Biochemist: The target is a Peptidase A2 domain-containing protein from the Microgenomates group.

Target sequence: MTVFLPEVFPYQKLRGDFYPIVSAFVNLRADQPKTKTWALVDSGASISIFRPEIAVQLGIKIERGKPIDLEGVGGSIKGYIHELNLQISHKTIKCSVVFSKNYNVSVNLLGRAGFFESFLITFNEPKKQLTLL

Starting minibinder: MRRAWRRTERGLRRFLRRVRSLPPSAKATFRAVVRDPDGRVLAEDRAEYERGVVTLDFRYPDALR

A model of the two together, with the target as the first chain:
Amino acid sequence: MTVFLPEVFPYQKLRGDFYPIVSAFVNLRADQPKTKTWALVDSGASISIFRPEIAVQLGIKIERGKPIDLEGVGGSIKGYIHELNLQISHKTIKCSVVFSKNYNVSVNLLGRAGFFESFLITFNEPKKQLTLL
Amino acid sequence: MRRAWRRTERGLRRFLRRVRSLPPSAKATFRAVVRDPDGRVLAEDRAEYERGVVTLDFRYPDALR
């Protein structure tokens, strides 16, 4: 039996605060070259939402996805759900990701649907570390 | 913020088109900064092409607040 060790992601210090940010490789189809990016791990997000420029890089026509309204502090925006392959650590998952042309937050977010269900996630605030298993 | 965001989007799209024709030995970078009227940096987008891999870096803390 092979036992995988948890991968540790130190929080990233950005302008005086620490954030649980992970690197990820993404593609739309398994035969596409992967694109590297980063995302904030956000248990407060019910679904992942990525910058629309990721969709451009992957050749995704955003509006062809399933429509969804996203509620946020600044009001509602129209988004579209697409399924991507995400490689995080040694594991690749299929994960629903929302894109919106009106997304005005500059960071990608990894939310609960798909992503949190695929990993045992530990937030270690005293050590400023996130682990994924 | 929306107008500056659209300028960044167009620049990054141009970068992404350019790197599609580059050989794996080539390197290219892109950086764009979005500022409010007071000059504060609101976002700093980075992209790189190196060894055939495109990297898109959107990790700026003002967006996390």

Structural biologist: Every structure and binding effect we discuss is computed, not measured.

Biochemist: What happens with binder substitutions R13->E and R65->M?

Structural biologist: R13, in the first helix, rests on target V56, while terminal R65 grazes target R15. The modelled interface is essentially unchanged, so the starting sequence remains the working design. E13 still meets target V56 and M65 finds no steady partner, suggesting neither charge matters much here.

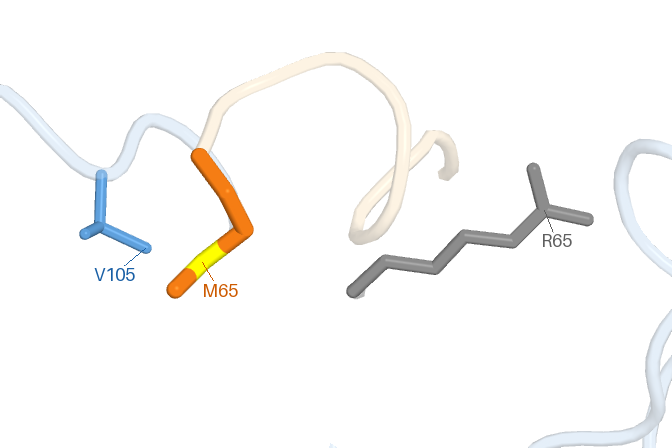
R65->M near target V105, with the old binder overlaid on the new pose: old side chain gray, new orange, target blue. Each close-up shows one of several predicted models, with close polar atoms joined by dashes; the text goes by what most predictions agree on, which may be fewer bonds.

Biochemist: And E9->A with F58->I?

Structural biologist: Helical E9 brushes target E53; loop residue F58 lies against target R51 and I54. The variant is predicted to bind far worse and cannot be placed reliably. Losing the aromatic ring may be responsible, but neither substitution is tested alone.

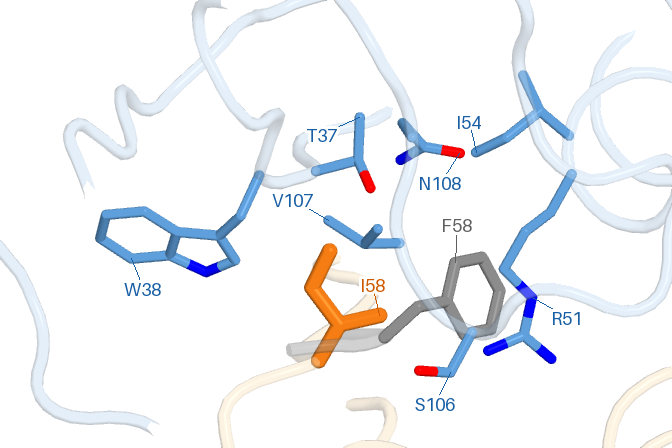
F58->I among target W38, R51 and I54.

Biochemist: What about Y60->M and A63->E in the tail loop?

Structural biologist: Y60 leans on target R15, and A63 has no lasting contact. The modelled interface deteriorates sharply, leaving no dependable pose. Methionine may poorly replace a flat ring against arginine.

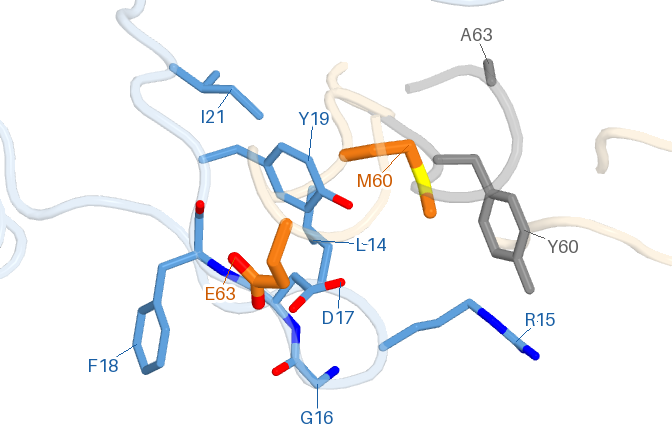
Y60->M and A63->E overlaid on the earlier pose, near target L14, R15 and Y19.

Biochemist: How do L56->N and P61->Y fare?

Structural biologist: L56, in the third strand, pairs backbones with target K36 and nestles against target T35, I54 and Q57. In the tail, P61 touches target R15. The modelled interaction gets much weaker, with no trustworthy structure. Polar asparagine probably suits leucine's partly greasy site badly.

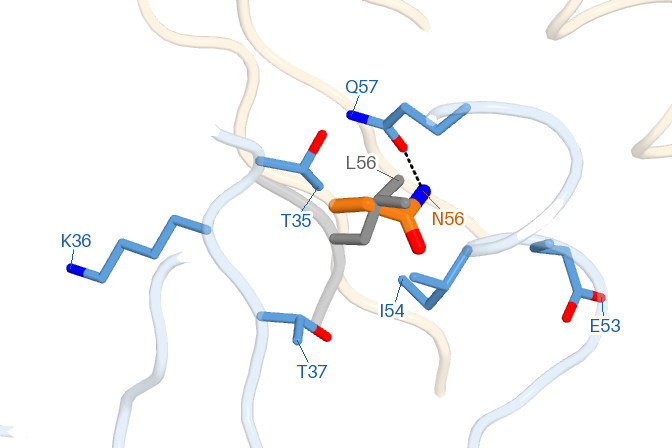
L56->N beside target T35, I54 and Q57.

Biochemist: What do E9->R and A43->L do?

Structural biologist: E9 skims target E53, and A43, in the second strand, skims target S106. The modelled interface improves, and both substitutions enter the working design. R9 forms a salt bridge with target E53, L43 meets target S106, and binder D45 no longer sits near that glutamate. Better charge matching plausibly helps, though the added packing may contribute.

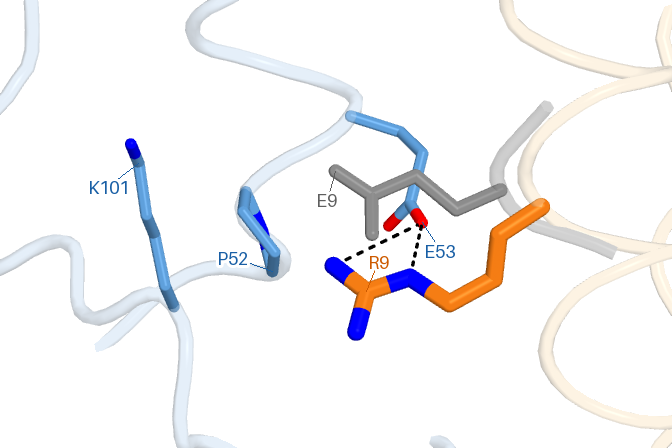
E9->R near target P52 and E53.

Biochemist: And D57->T with R59->E?

Structural biologist: Strand residue D57 contacts target W38. Loop residue R59 hydrogen-bonds to target Q12 and lies across I21 and W38. Predicted binding is far worse. T57 retains its contact, but E59 shifts to target L14 and R15, and binder T55 loses target W38. Glutamate probably cannot reproduce arginine's reach and its fit against an aromatic ring.

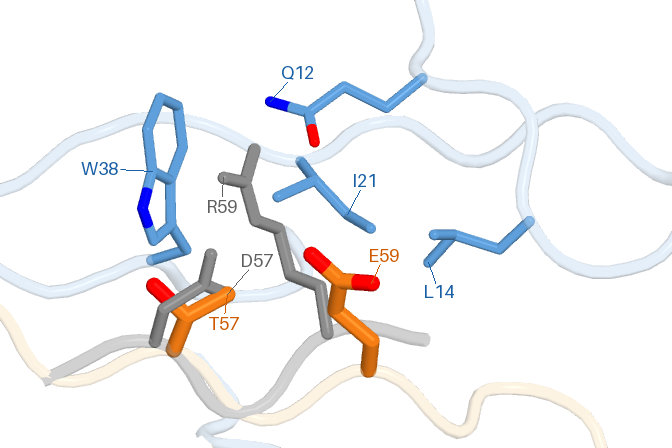
R59->E and D57->T with target Q12, L14, I21 and W38.

Biochemist: What comes of L12->V and D62->Y?

Structural biologist: Helical L12 touches target E53; D62, in the tail, touches target K13. The modelled interaction gets stronger, so both are kept. V12 still meets target E53. Binder Y60 and Y62 make backbone hydrogen bonds to target S106, and L64 to target N104, although L43 loses its contact. The tail's backbone, more than the new ring, seems to supply the extra grip.

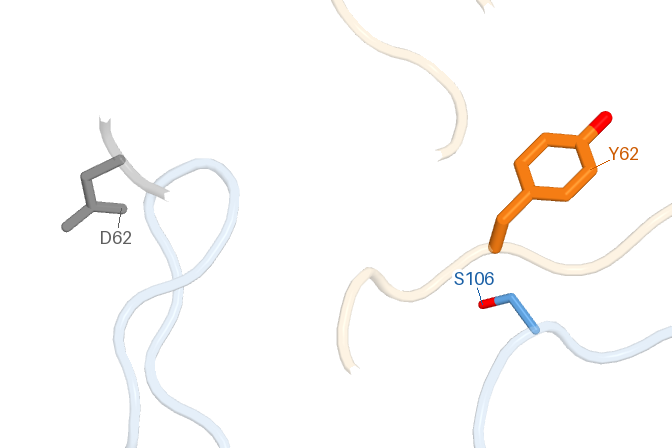
D62->Y beside target S106, with the old binder overlaid on the new pose.

Biochemist: How about Y60->R and L64->A?

Structural biologist: Besides those backbone bonds, Y60 rests on target L14 and R15. The modelled interface deteriorates greatly, and no convincing pose emerges. Arginine could repel target R15, though shortening L64 may also matter.

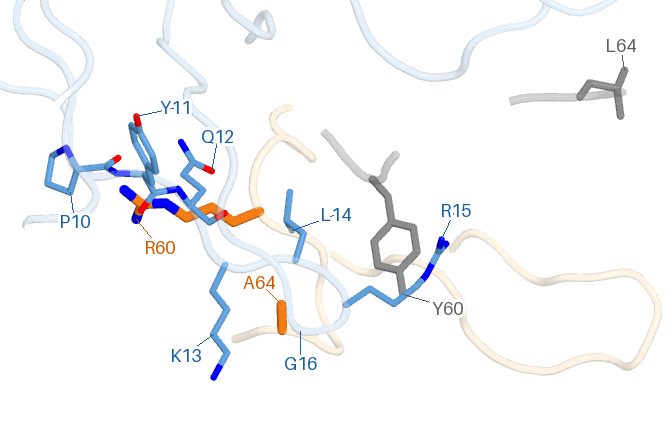
Y60->R and L64->A overlaid on the earlier pose, near target K13, L14 and R15.

Biochemist: What does the step with W5->Q and A63->N give?

Structural biologist: Helical W5 covers target R51, V105 and S106, while A63 only just reaches target N104 and V105. This variant is predicted to bind better and becomes the working design. Both new amides hydrogen-bond to the backbone of target N104. Binder R9 gains a bond to target V105, and L64 trades target N104 for Y19. This target loop apparently offers backbone groups that suit polar side chains.

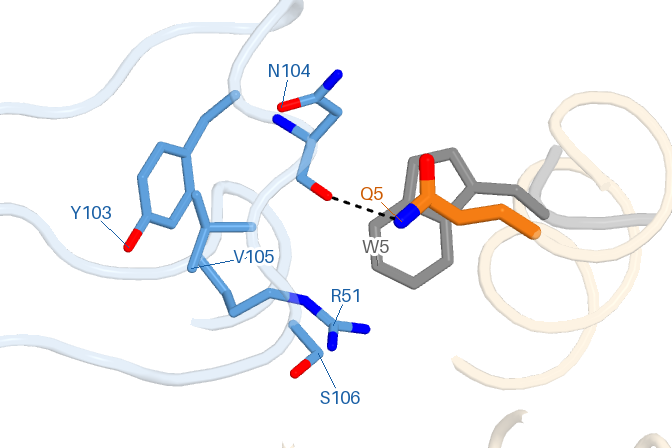
W5->Q near target R51, N104, V105 and S106.

Biochemist: And T55->Q with N63->S?

Structural biologist: Strand residue T55 sits against target K36 and W38; N63 holds target N104 and V105. The modelled interaction gets weaker. Q55 keeps the same partners, but S63 lets go, and binder Y60 and Y62 lose bonds to target S106. Serine may be too short to secure the tail.

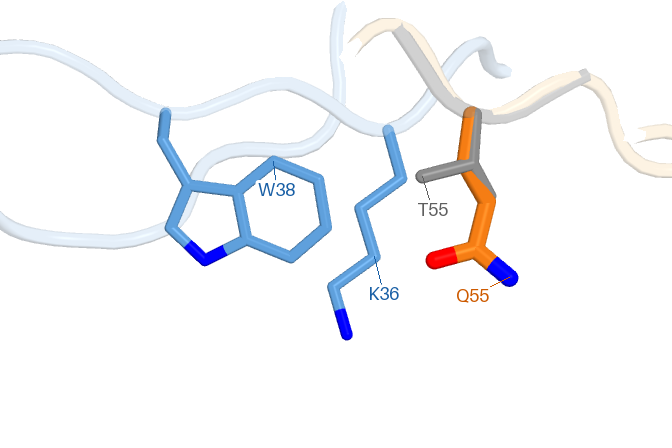
T55->Q beside target K36 and W38.

Biochemist: What about V12->A and R59->L?

Structural biologist: V12 contacts target E53, and R59 spans target Q12, I21 and W38. The design is predicted to bind much worse. Both replacements make only glancing contact, and binder Q5 and R9 lose hydrogen bonds. Shorter side chains likely loosen both patches, and leucine cannot supply arginine's hydrogen bond.

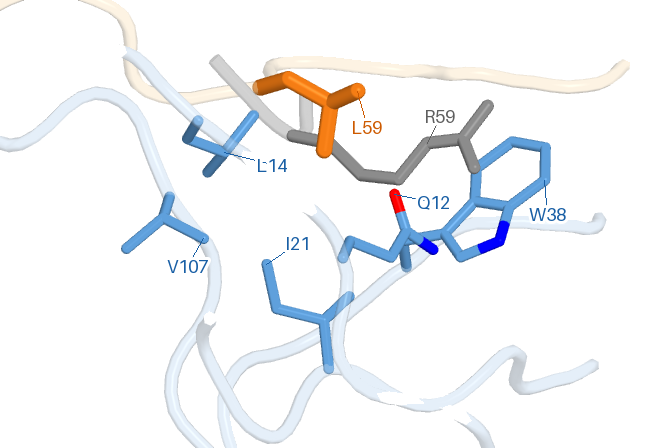
R59->L among target Q12, I21 and W38.

Biochemist: And V12->A paired with V54->T?

Structural biologist: V12 again starts against target E53. Strand residue V54 pairs backbones with target K36 and touches target Q57. The modelled interface deteriorates markedly. T54 keeps its contacts and adds a hydrogen bond to target Q57, but A12 nearly disengages and binder Y62 loses its backbone pairing. Alanine is a suspect in both steps, though never isolated.

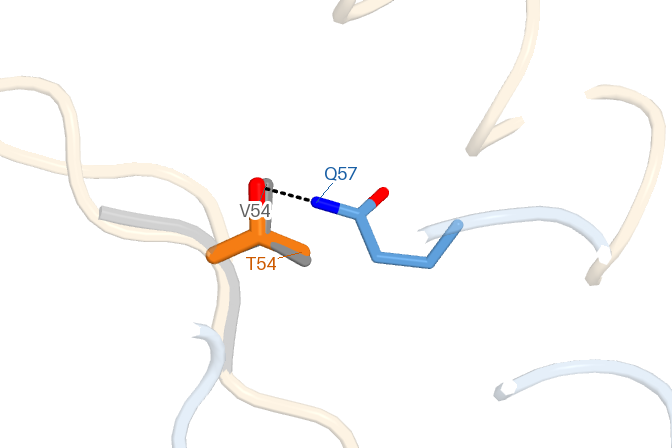
V54->T beside target Q57.

Biochemist: How do V54->L and D57->E turn out?

Structural biologist: V54 meets target K36 and Q57; D57 meets target W38. The modelled interaction becomes far weaker, without a reliable pose. The larger side chains might crowd the paired strands, but there are no contacts to confirm that.

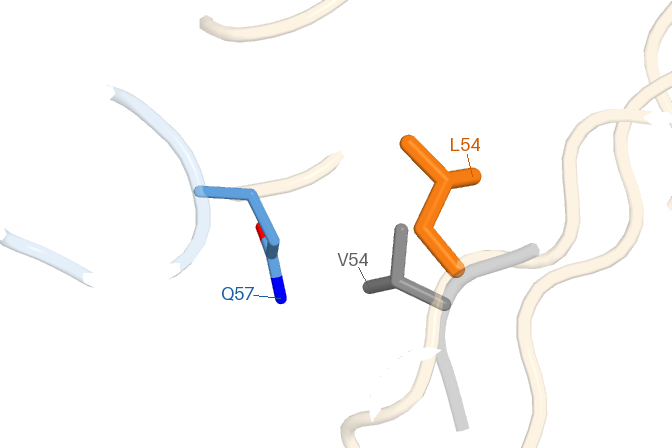
V54->L overlaid on the earlier pose beside target Q57.

Biochemist: What happens with L56->K and Y60->F?

Structural biologist: L56 sits among target T35, I54 and Q57, while Y60 engages target R15 and S106. Predicted binding is much worse, and the placement is uncertain. Lysine, like asparagine earlier, probably puts too much polarity into a hydrophobic contact. The effect of losing tyrosine's hydroxyl cannot be separated out.

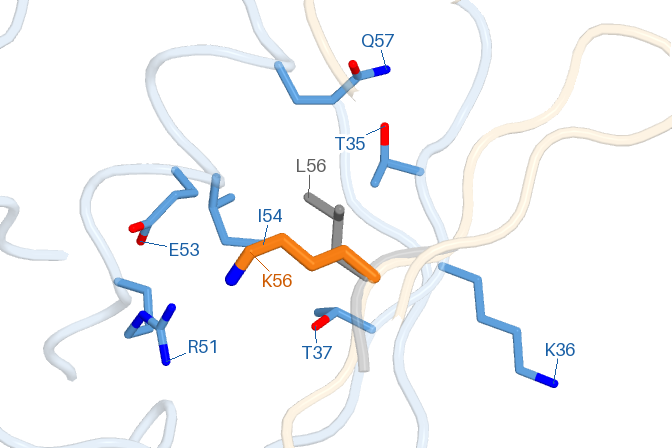
L56->K overlaid on the earlier pose among target T35, I54 and Q57.

Biochemist: And R9->P with Y60->H?

Structural biologist: R9 bridges to target E53 and bonds to the backbones of target Y103 and V105; Y60 contacts target R15 and S106. The modelled interface deteriorates severely, yielding no credible arrangement. Proline cannot make arginine's bonds and may distort the helix, while histidine offers a smaller ring.

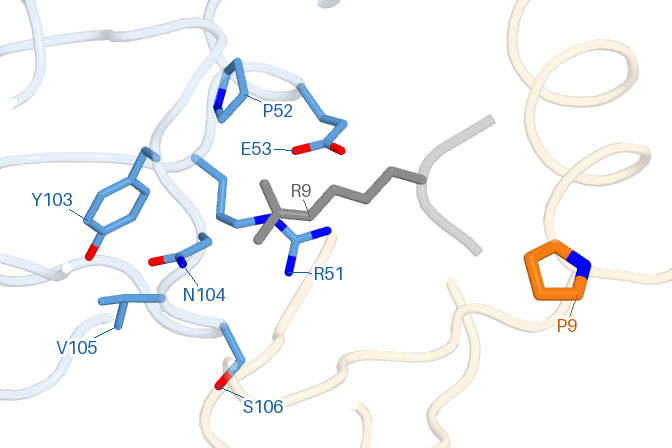
R9->P overlaid on the earlier pose near target E53, Y103 and V105.

Biochemist: What about R9->P with P61->L?

Structural biologist: R9 starts with those same partners. P61 rests on target L14 and Y19, its backbone bonding to target R15. The modelled interaction gets much weaker. L61 adds contact with target V107, but P9 scarcely reaches target E53, and binder Q5 and Y62 lose hydrogen bonds. Proline in the helix is the likelier cause, since both variants carrying it suffer.

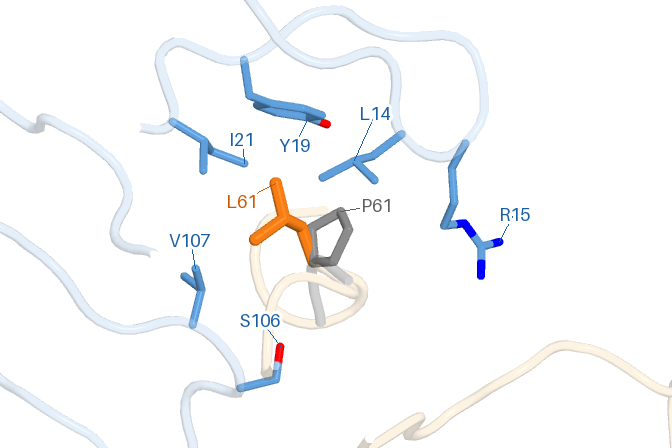
P61->L among target L14, Y19 and V107.

Biochemist: Which design comes out best?

Structural biologist: The one carrying W5->Q, E9->R, L12->V, A43->L, D62->Y and A63->N. Its interface is confidently modelled, and it is predicted to bind far better than the start.

Its sequence: MRRAQRRTRRGVRRFLRRVRSLPPSAKATFRAVVRDPDGRVLLEDRAEYERGVVTLDFRYPYNLR

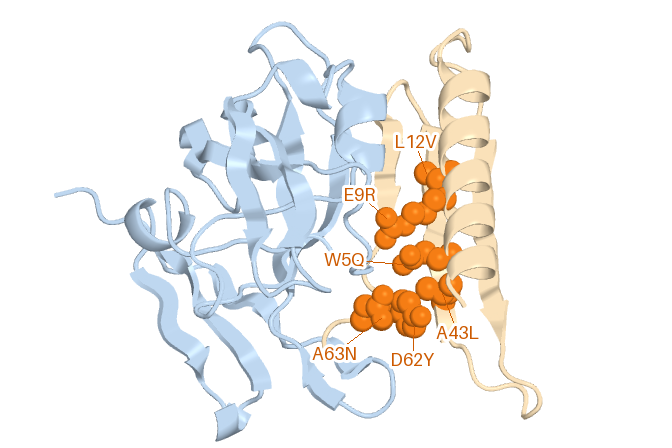
The final complex, with the target pale blue, the binder pale orange and changed side chains as orange spheres.

Biochemist: What does this target want from a binder?

Structural biologist: The predictions favor a strand paired with target K36, carrying compact V54 and hydrophobic L56, followed by aromatic F58 against target R51 and I54. They favor long, positive R59 across target Q12, I21 and W38, and Y60 against target R15.

In the helix, they favor positive R9 facing target E53, with valine's bulk at position 12. Amides at binder positions 5 and 63 suit the backbone of target N104, while the tail's backbone holds target S106.

Because substitutions come in pairs, these individual preferences are inferences. The predictions argue against proline at binder position 9, polar residues at 56, replacing the aromatics at 58 or 60, and shortening the side chains of V12, R59 or N63.